# Changing a nanobody residue by residue against an archaeal L7Ae family protein

The starting design is a 126-residue nanobody that sits mainly by its CDR3 loop on a ribosomal L7Ae/L30e/S12e/Gadd45 family protein from a Nitrososphaerales archaeon. All structures and binding outcomes here are computed, and none has been measured.

Target sequence: MISKKDLEKVLRTIVKTGKVVIGSKEALRSVKGSKIVIYSSSLSEEKISNVVKECKSLEVPLMKFEGTSVDLGRICGRLYPISAMAIKSPGEGDLSLLIV

Starting nanobody: QVQLVESGGGLVQAGGSLRLSCAASGRISSSWVIGWFRQAPGKEREIVGAIRLSRGKAYYADSVRGRVTISRDYAQNTVYLQMNSLKPEDTAVYYCAASVAIAGRFENSDGYFDYWGQGTQVTVSS

In silico complex, binder last:
């Protein structure tokens, strides 16, 4: 639904102007109070299961990014892989582009 | 827990309209997403559209864009699927489903939905 170009734009804005928690363990520990959690295809099945369970329990929206952790890092304007991230505040980013 | 019951299916002529209802019972939070799916014989189940209850704005699959509308009646805890200009290709079992944790992308996402209705048959004759 959202184009890769639009996804990149919104994620870079959020990372630059908002509050995000990056890393699979860090994001999992920070699900409570998050606006949305995003994970990459590189996340292990065990960690995916844990993130899904926590997000459902706390009613936090969850998005699967169709790409590797390297791809997610790049689309977020970072020089390192991002396996998962929790968005605490979107800053100037438009969350409505990420959430149904 | 949560129970979903679809209604409104039936036989309709091509070009006609049909309104499906998904009545939800049990605890449903405004953060939940209600989705409509369909499965034609011999085909994989596919999303038709979805609505996040807090936003009231719906997402539609490209195959039905412009012909369907999803709406919610907050007083009756019911989600509707209005289908217009029906075609024989729309013949399928239609399901409503609910999820607590789906964000914007629906890449054949039936695995993210935890609660499913039993389905209602829609048959479109030529």

Numbering runs sequentially along each chain, without an antibody scheme. In CDR3, A101 and A103 form backbone hydrogen bonds with target L62, a strand residue, while D114 makes a salt bridge with target K56 on a helix. CDR1 residues S29, S31 and W32 hydrogen-bond to target E59, and CDR2 meets both ends of the target chain.

Each candidate is compared with the parent sequence, meaning the best design so far. All changes are in the nanobody.

## 1. R52H

R52 in CDR2 rests against target I99. With histidine here, the candidate is predicted to bind worse, and the parent sequence stays. No reliable pose emerges, but histidine may be too short to reach the target's C-terminal end as arginine does.

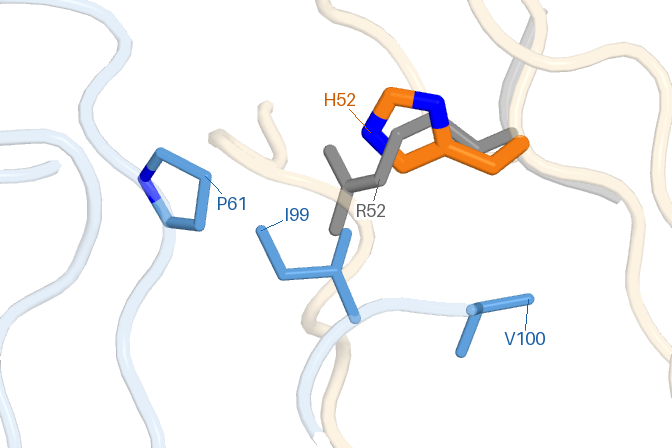
R52H laid onto the parent pose near target P61, I99 and V100, with the old side chain gray, the new one orange and target residues blue. The close-ups each come from a single predicted structure, whose polar contacts are dashed; some don't hold up in repeat predictions, and the text doesn't count them.

## 2. W32Y and E107V

W32 hydrogen-bonds to target E59, whereas E107 in CDR3 has no steady partner. The pair is predicted to impair binding and is dropped. The new contacts are uncertain. Tyrosine might misplace the hydrogen bond donor, but either change could be responsible.

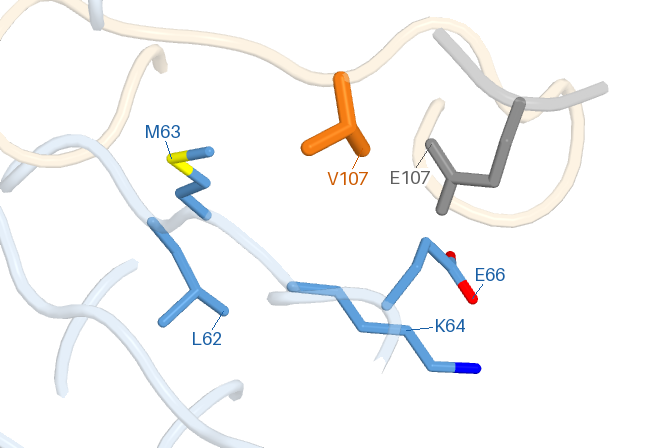
E107V laid onto the parent pose near target L62, M63, K64 and E66.

## 3. I102R

I102 in CDR3 only grazes target L62. The arginine candidate is inferior by the score and is set aside. Its placement is unresolved, though a long, charged side chain may fit poorly where the loop meets the target strand.

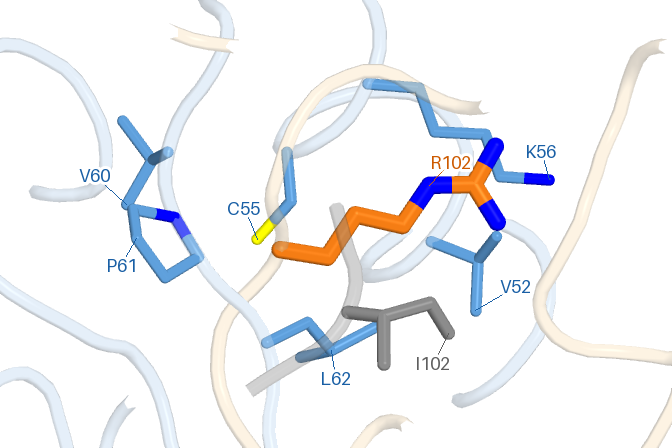
I102R laid onto the parent pose near target V52, K56, P61 and L62.

## 4. E107W

E107, which lacks a lasting target contact, becomes tryptophan. The result is a poorer predicted binder, so glutamate stays. Without a dependable pose, crowding by the large ring is only a possible explanation.

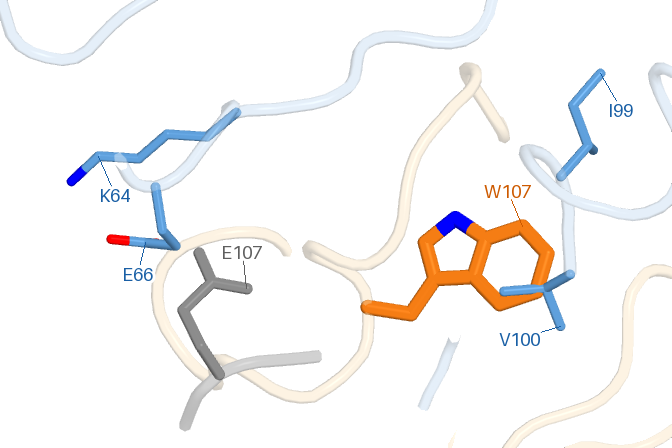
E107W laid onto the parent pose near target K64, E66, I99 and V100.

## 5. D114M

D114 lies against target K56 and pairs with its positive charge. Methionine is predicted to impair binding and is not kept. The complex cannot be modelled with confidence, but a neutral side chain cannot form the salt bridge, which is the likely cost.

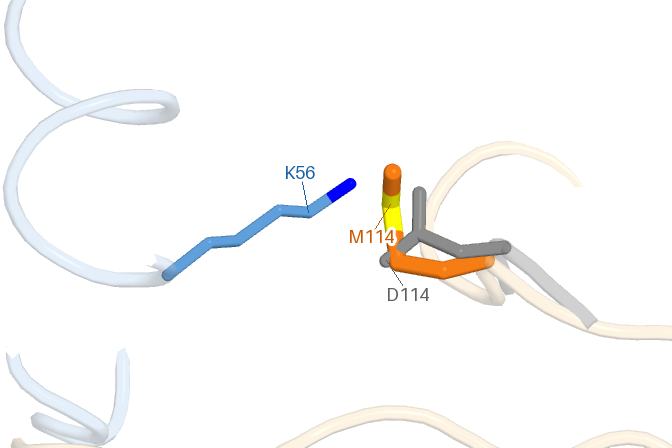
D114M laid onto the parent pose beside target K56.

## 6. I102L and A103W

I102 brushes target L62, while A103 bonds to that residue's backbone and touches target P61 and M63. This candidate is predicted to bind worse and is discarded. Its pose is uncertain. Tryptophan may be too bulky here, or leucine's different branching may disturb the loop.

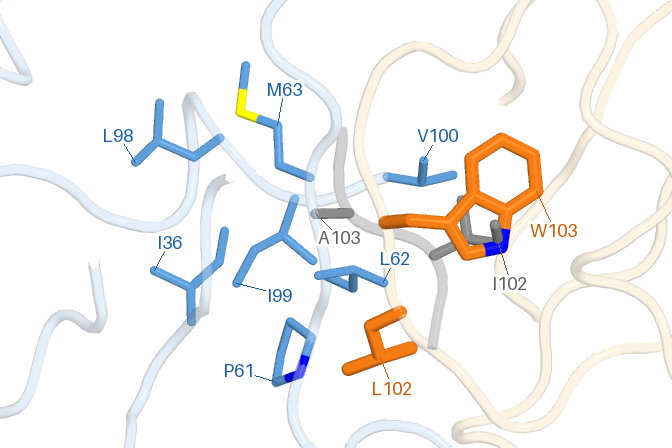
A103W and I102L with target I36, P61, L62, M63 and L98.

## 7. A103L and Y112L

A103 sits along target P61 to M63, and Y112, also in CDR3, hydrogen-bonds to target Y39. With leucine at both positions, the candidate is predicted to bind better and becomes the parent sequence.

The pose shifts. L103 now makes a backbone hydrogen bond with target V100, and L112 lightly touches target Y39, V52, L62 and K64. Nanobody V33 settles against target V100, I102 meets target P61, and framework Y60 bonds backbone to backbone with target M1. In exchange, S29 and S31 lose their bonds to target E59, and R52 leaves target I99. The new nonpolar and backbone contacts probably outweigh these losses, though neither leucine can be credited alone.

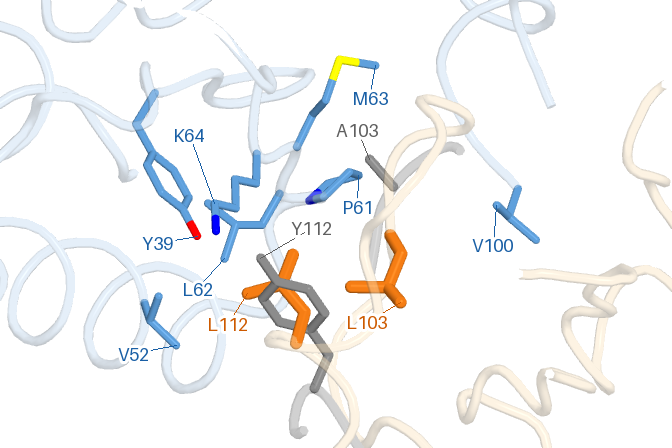
A103L and Y112L with target Y39, V52, P61, L62, M63 and V100.

## 8. I102F and N108Y

I102 now lies against target P61 and shares a backbone hydrogen bond with target L62, while N108 contacts target E66. The aromatic pair is far inferior by the score and is dropped. No trustworthy pose results, but either ring might crowd the closely fitted CDR3.

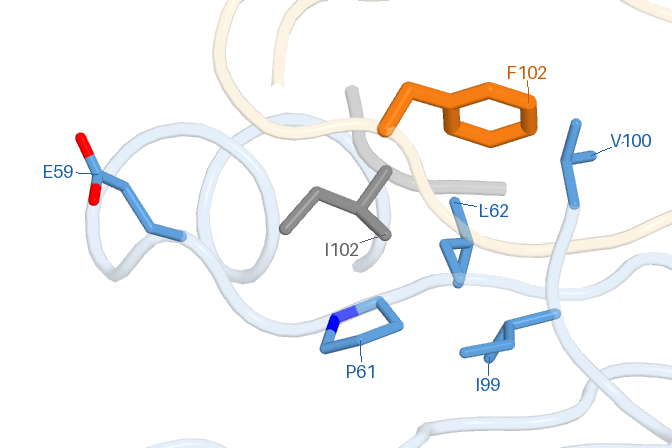
I102F with target E59, P61, L62, I99 and V100.

## 9. I102A and E107T

I102 engages target P61 and L62, and E107 skims target M1, I2 and E66. Predicted binding is about the same, so the parent sequence stands. A102 keeps both the packing and the backbone bond, and T107 grazes target M1 and K64. Position 102 may not need a large side chain, although the changes could also offset each other.

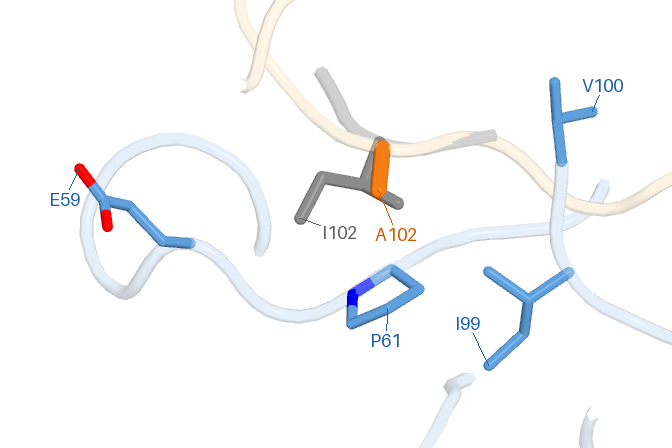
I102A with target E59, P61, I99 and V100.

## 10. R55K

R55 in CDR2 hydrogen-bonds to the backbone of target I99 and leans on target V100. Lysine is predicted to improve binding and is carried forward. K55 keeps the contact with target V100 but loses the hydrogen bond, so the contacts do not explain the gain. A slimmer side chain of the same charge may fit more easily by the target's C-terminus.

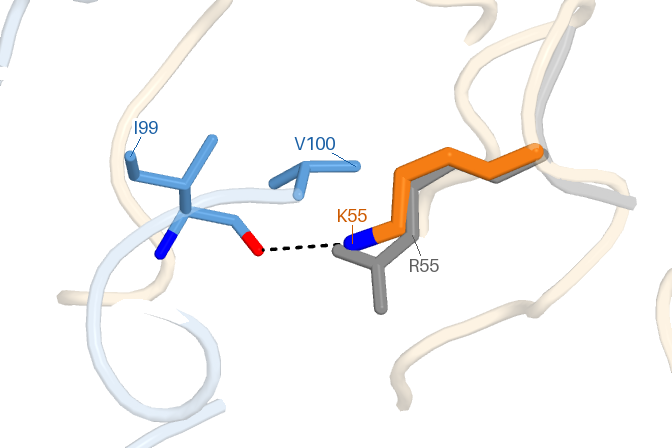
R55K with target I99 and V100.

## 11. I102E and R105G

I102 still meets target P61 and L62. R105 lies against target I2 and L97 through V100, forms backbone bonds with target I2 and L98, and also bonds to the backbone of target L97. The candidate is a far poorer predicted binder, and neither change is kept.

Its pose is unresolved. Glycine removes a side chain that spans both ends of the target, and glutamate puts a charge beside a nonpolar proline. Either could plausibly account for the loss.

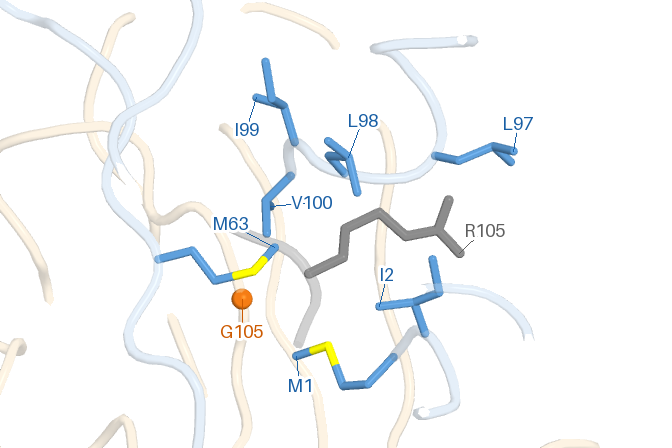
R105G laid onto the parent pose near target I2, L97, L98, I99 and V100.

## 12. E107T

E107 makes only glancing contact with target M1, K64 and E66. Threonine, this time with I102 intact and K55 present, is superior by the score and enters the parent sequence.

T107 lightly touches target M1, L62, M63 and K64, while R105 loses a hydrogen bond to the backbone of target S96. These contacts offer no clear explanation. Removing a negative charge near target E66 may help, but tryptophan and valine removed it too. Those were tried before the pose shifted, valine alongside another change, so the benefit may depend on this pose or on a small polar side chain.

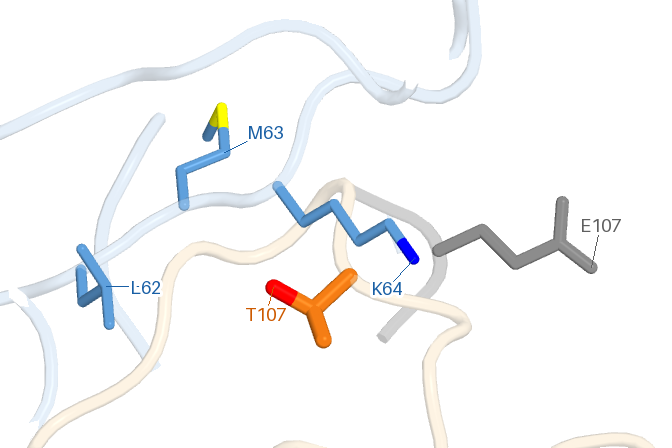
E107T with target L62, M63 and K64.

## 13. T107Q and D114Q

T107 brushes target M1 and the L62 to K64 strand, and D114 holds the salt bridge to target K56. With glutamine at both, the candidate is predicted to bind far worse and is discarded. Q107 rests on target M1, while Q114 merely grazes target V52. The lost salt bridge is a likely cause, in agreement with D114M, though Q107 may contribute.

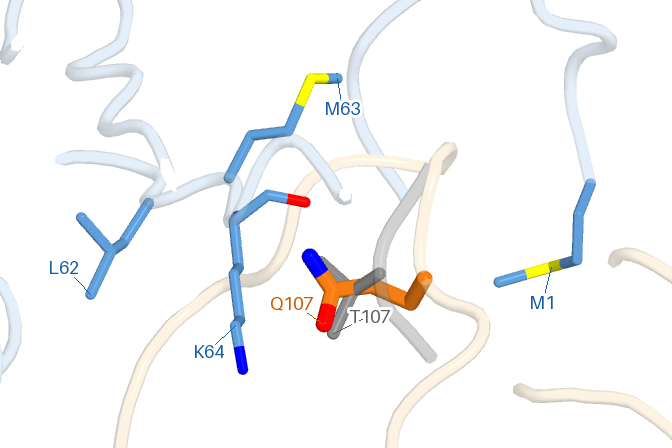
T107Q with target M1, L62, M63 and K64.

## 14. G104R and R105L

G104 makes a backbone hydrogen bond with target L62, and R105 bridges target I2 and the C-terminal residues. These changes are predicted to impair binding severely, leaving the parent sequence in place. The new contacts cannot be assigned reliably. There may be no room for a side chain at 104, and leucine lacks arginine's reach and side-chain hydrogen bonding at 105.

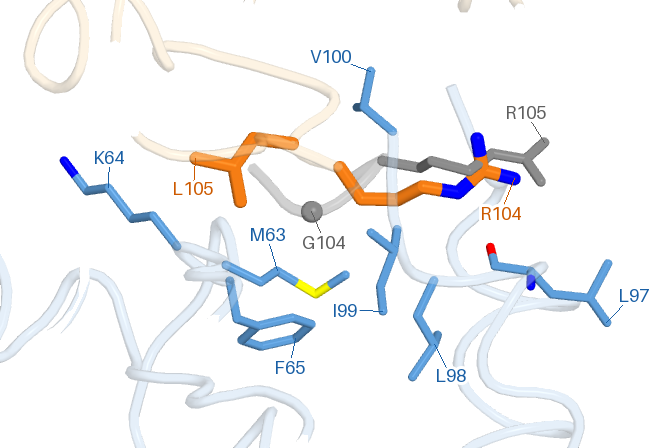
R105L and G104R laid onto the parent pose near target M63, L97, L98, I99 and V100.

## 15. F106Y and S109G

F106 nestles among target I2, K4, L7, M63, F65 and E66, while S109 contacts target K64. This candidate is a better predicted binder and becomes the parent sequence.

Y106 keeps the ring's contacts and adds target S3. G109 gives up target K64 and just reaches target E66, and R105 regains its bond to the backbone of target S96. The tyrosine hydroxyl may suit the polar rim of this largely nonpolar patch, and glycine may let the loop relax, but their effects cannot be separated.

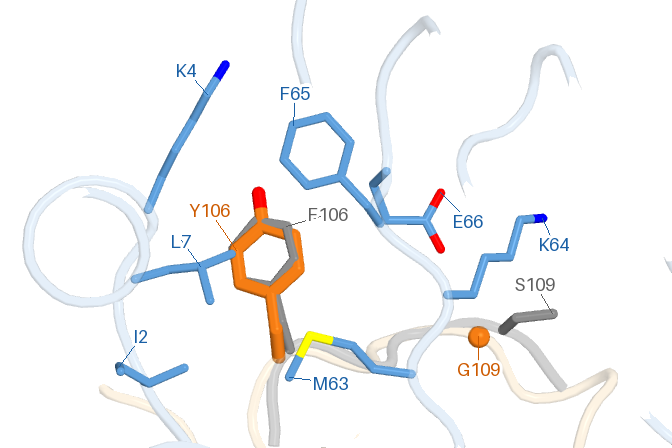
F106Y and S109G with target I2, K4, L7, M63, K64, F65 and E66.

## 16. S99G

S99, near the start of CDR3, has no consistent contact with the target. The glycine candidate is far inferior by the score, so serine stays. No convincing pose emerges, and the contacts do not explain the loss. Serine may support the loop's shape, which glycine could loosen.

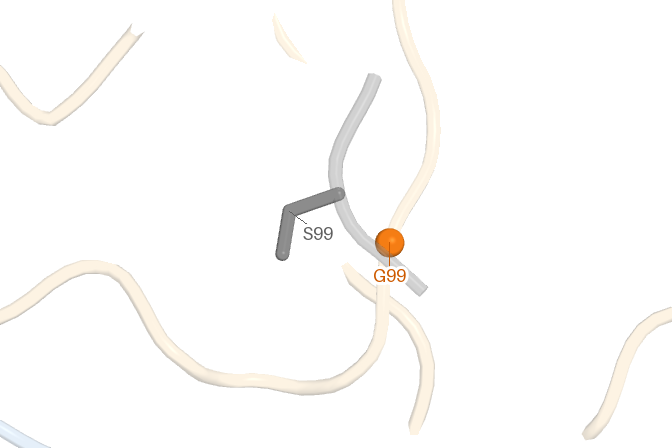
S99G, with no target residue close enough to be drawn.

## The resulting design and what the target favors

Candidate 15 is the best overall. It carries R55K, A103L, F106Y, E107T, S109G and Y112L, has a confidently modelled interface, and is predicted to bind far better than the starting design.

Final nanobody: QVQLVESGGGLVQAGGSLRLSCAASGRISSSWVIGWFRQAPGKEREIVGAIRLSKGKAYYADSVRGRVTISRDYAQNTVYLQMNSLKPEDTAVYYCAASVAILGRYTNGDGLFDYWGQGTQVTVSS

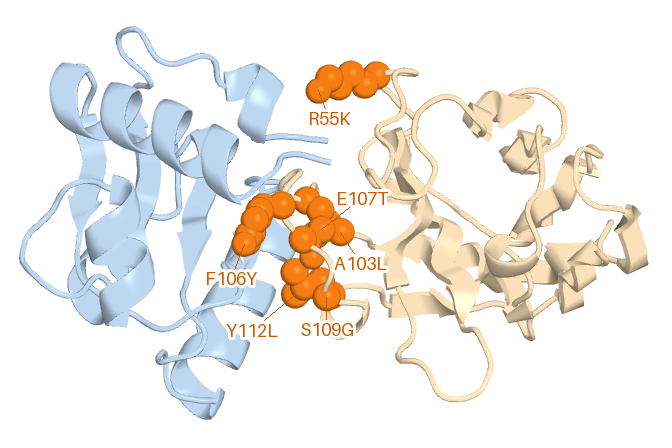
The whole final complex, with the target pale blue, the nanobody pale orange and the side chains that differ from the start as orange spheres.

The predictions favor a CDR3 that pairs its backbone with the target: I102 and G104 with target L62, L103 with target V100, and R105 with target I2 and L98. Around it, nanobody V33, R52 and Y59 gather on target V100, while I47 and Y60 hold target M1.

The favored side chains are a long arginine at 105 between the target's two ends, an aromatic ring at 106 against target I2, L7, M63 and F65, and a negative charge at 114 facing target K56. The predictions also prefer leucines at 103 and 112 as a pair, tyrosine at 106 together with glycine at 109, lysine at 55 and a small polar threonine at 107.

They argue against neutralizing D114, shortening R52 to histidine, and placing arginine at 102, tryptophan at 107 or glycine at 99. Less certainly, since the evidence comes from paired changes, they also argue against an aromatic or acidic residue at 102 and against replacing G104 or R105.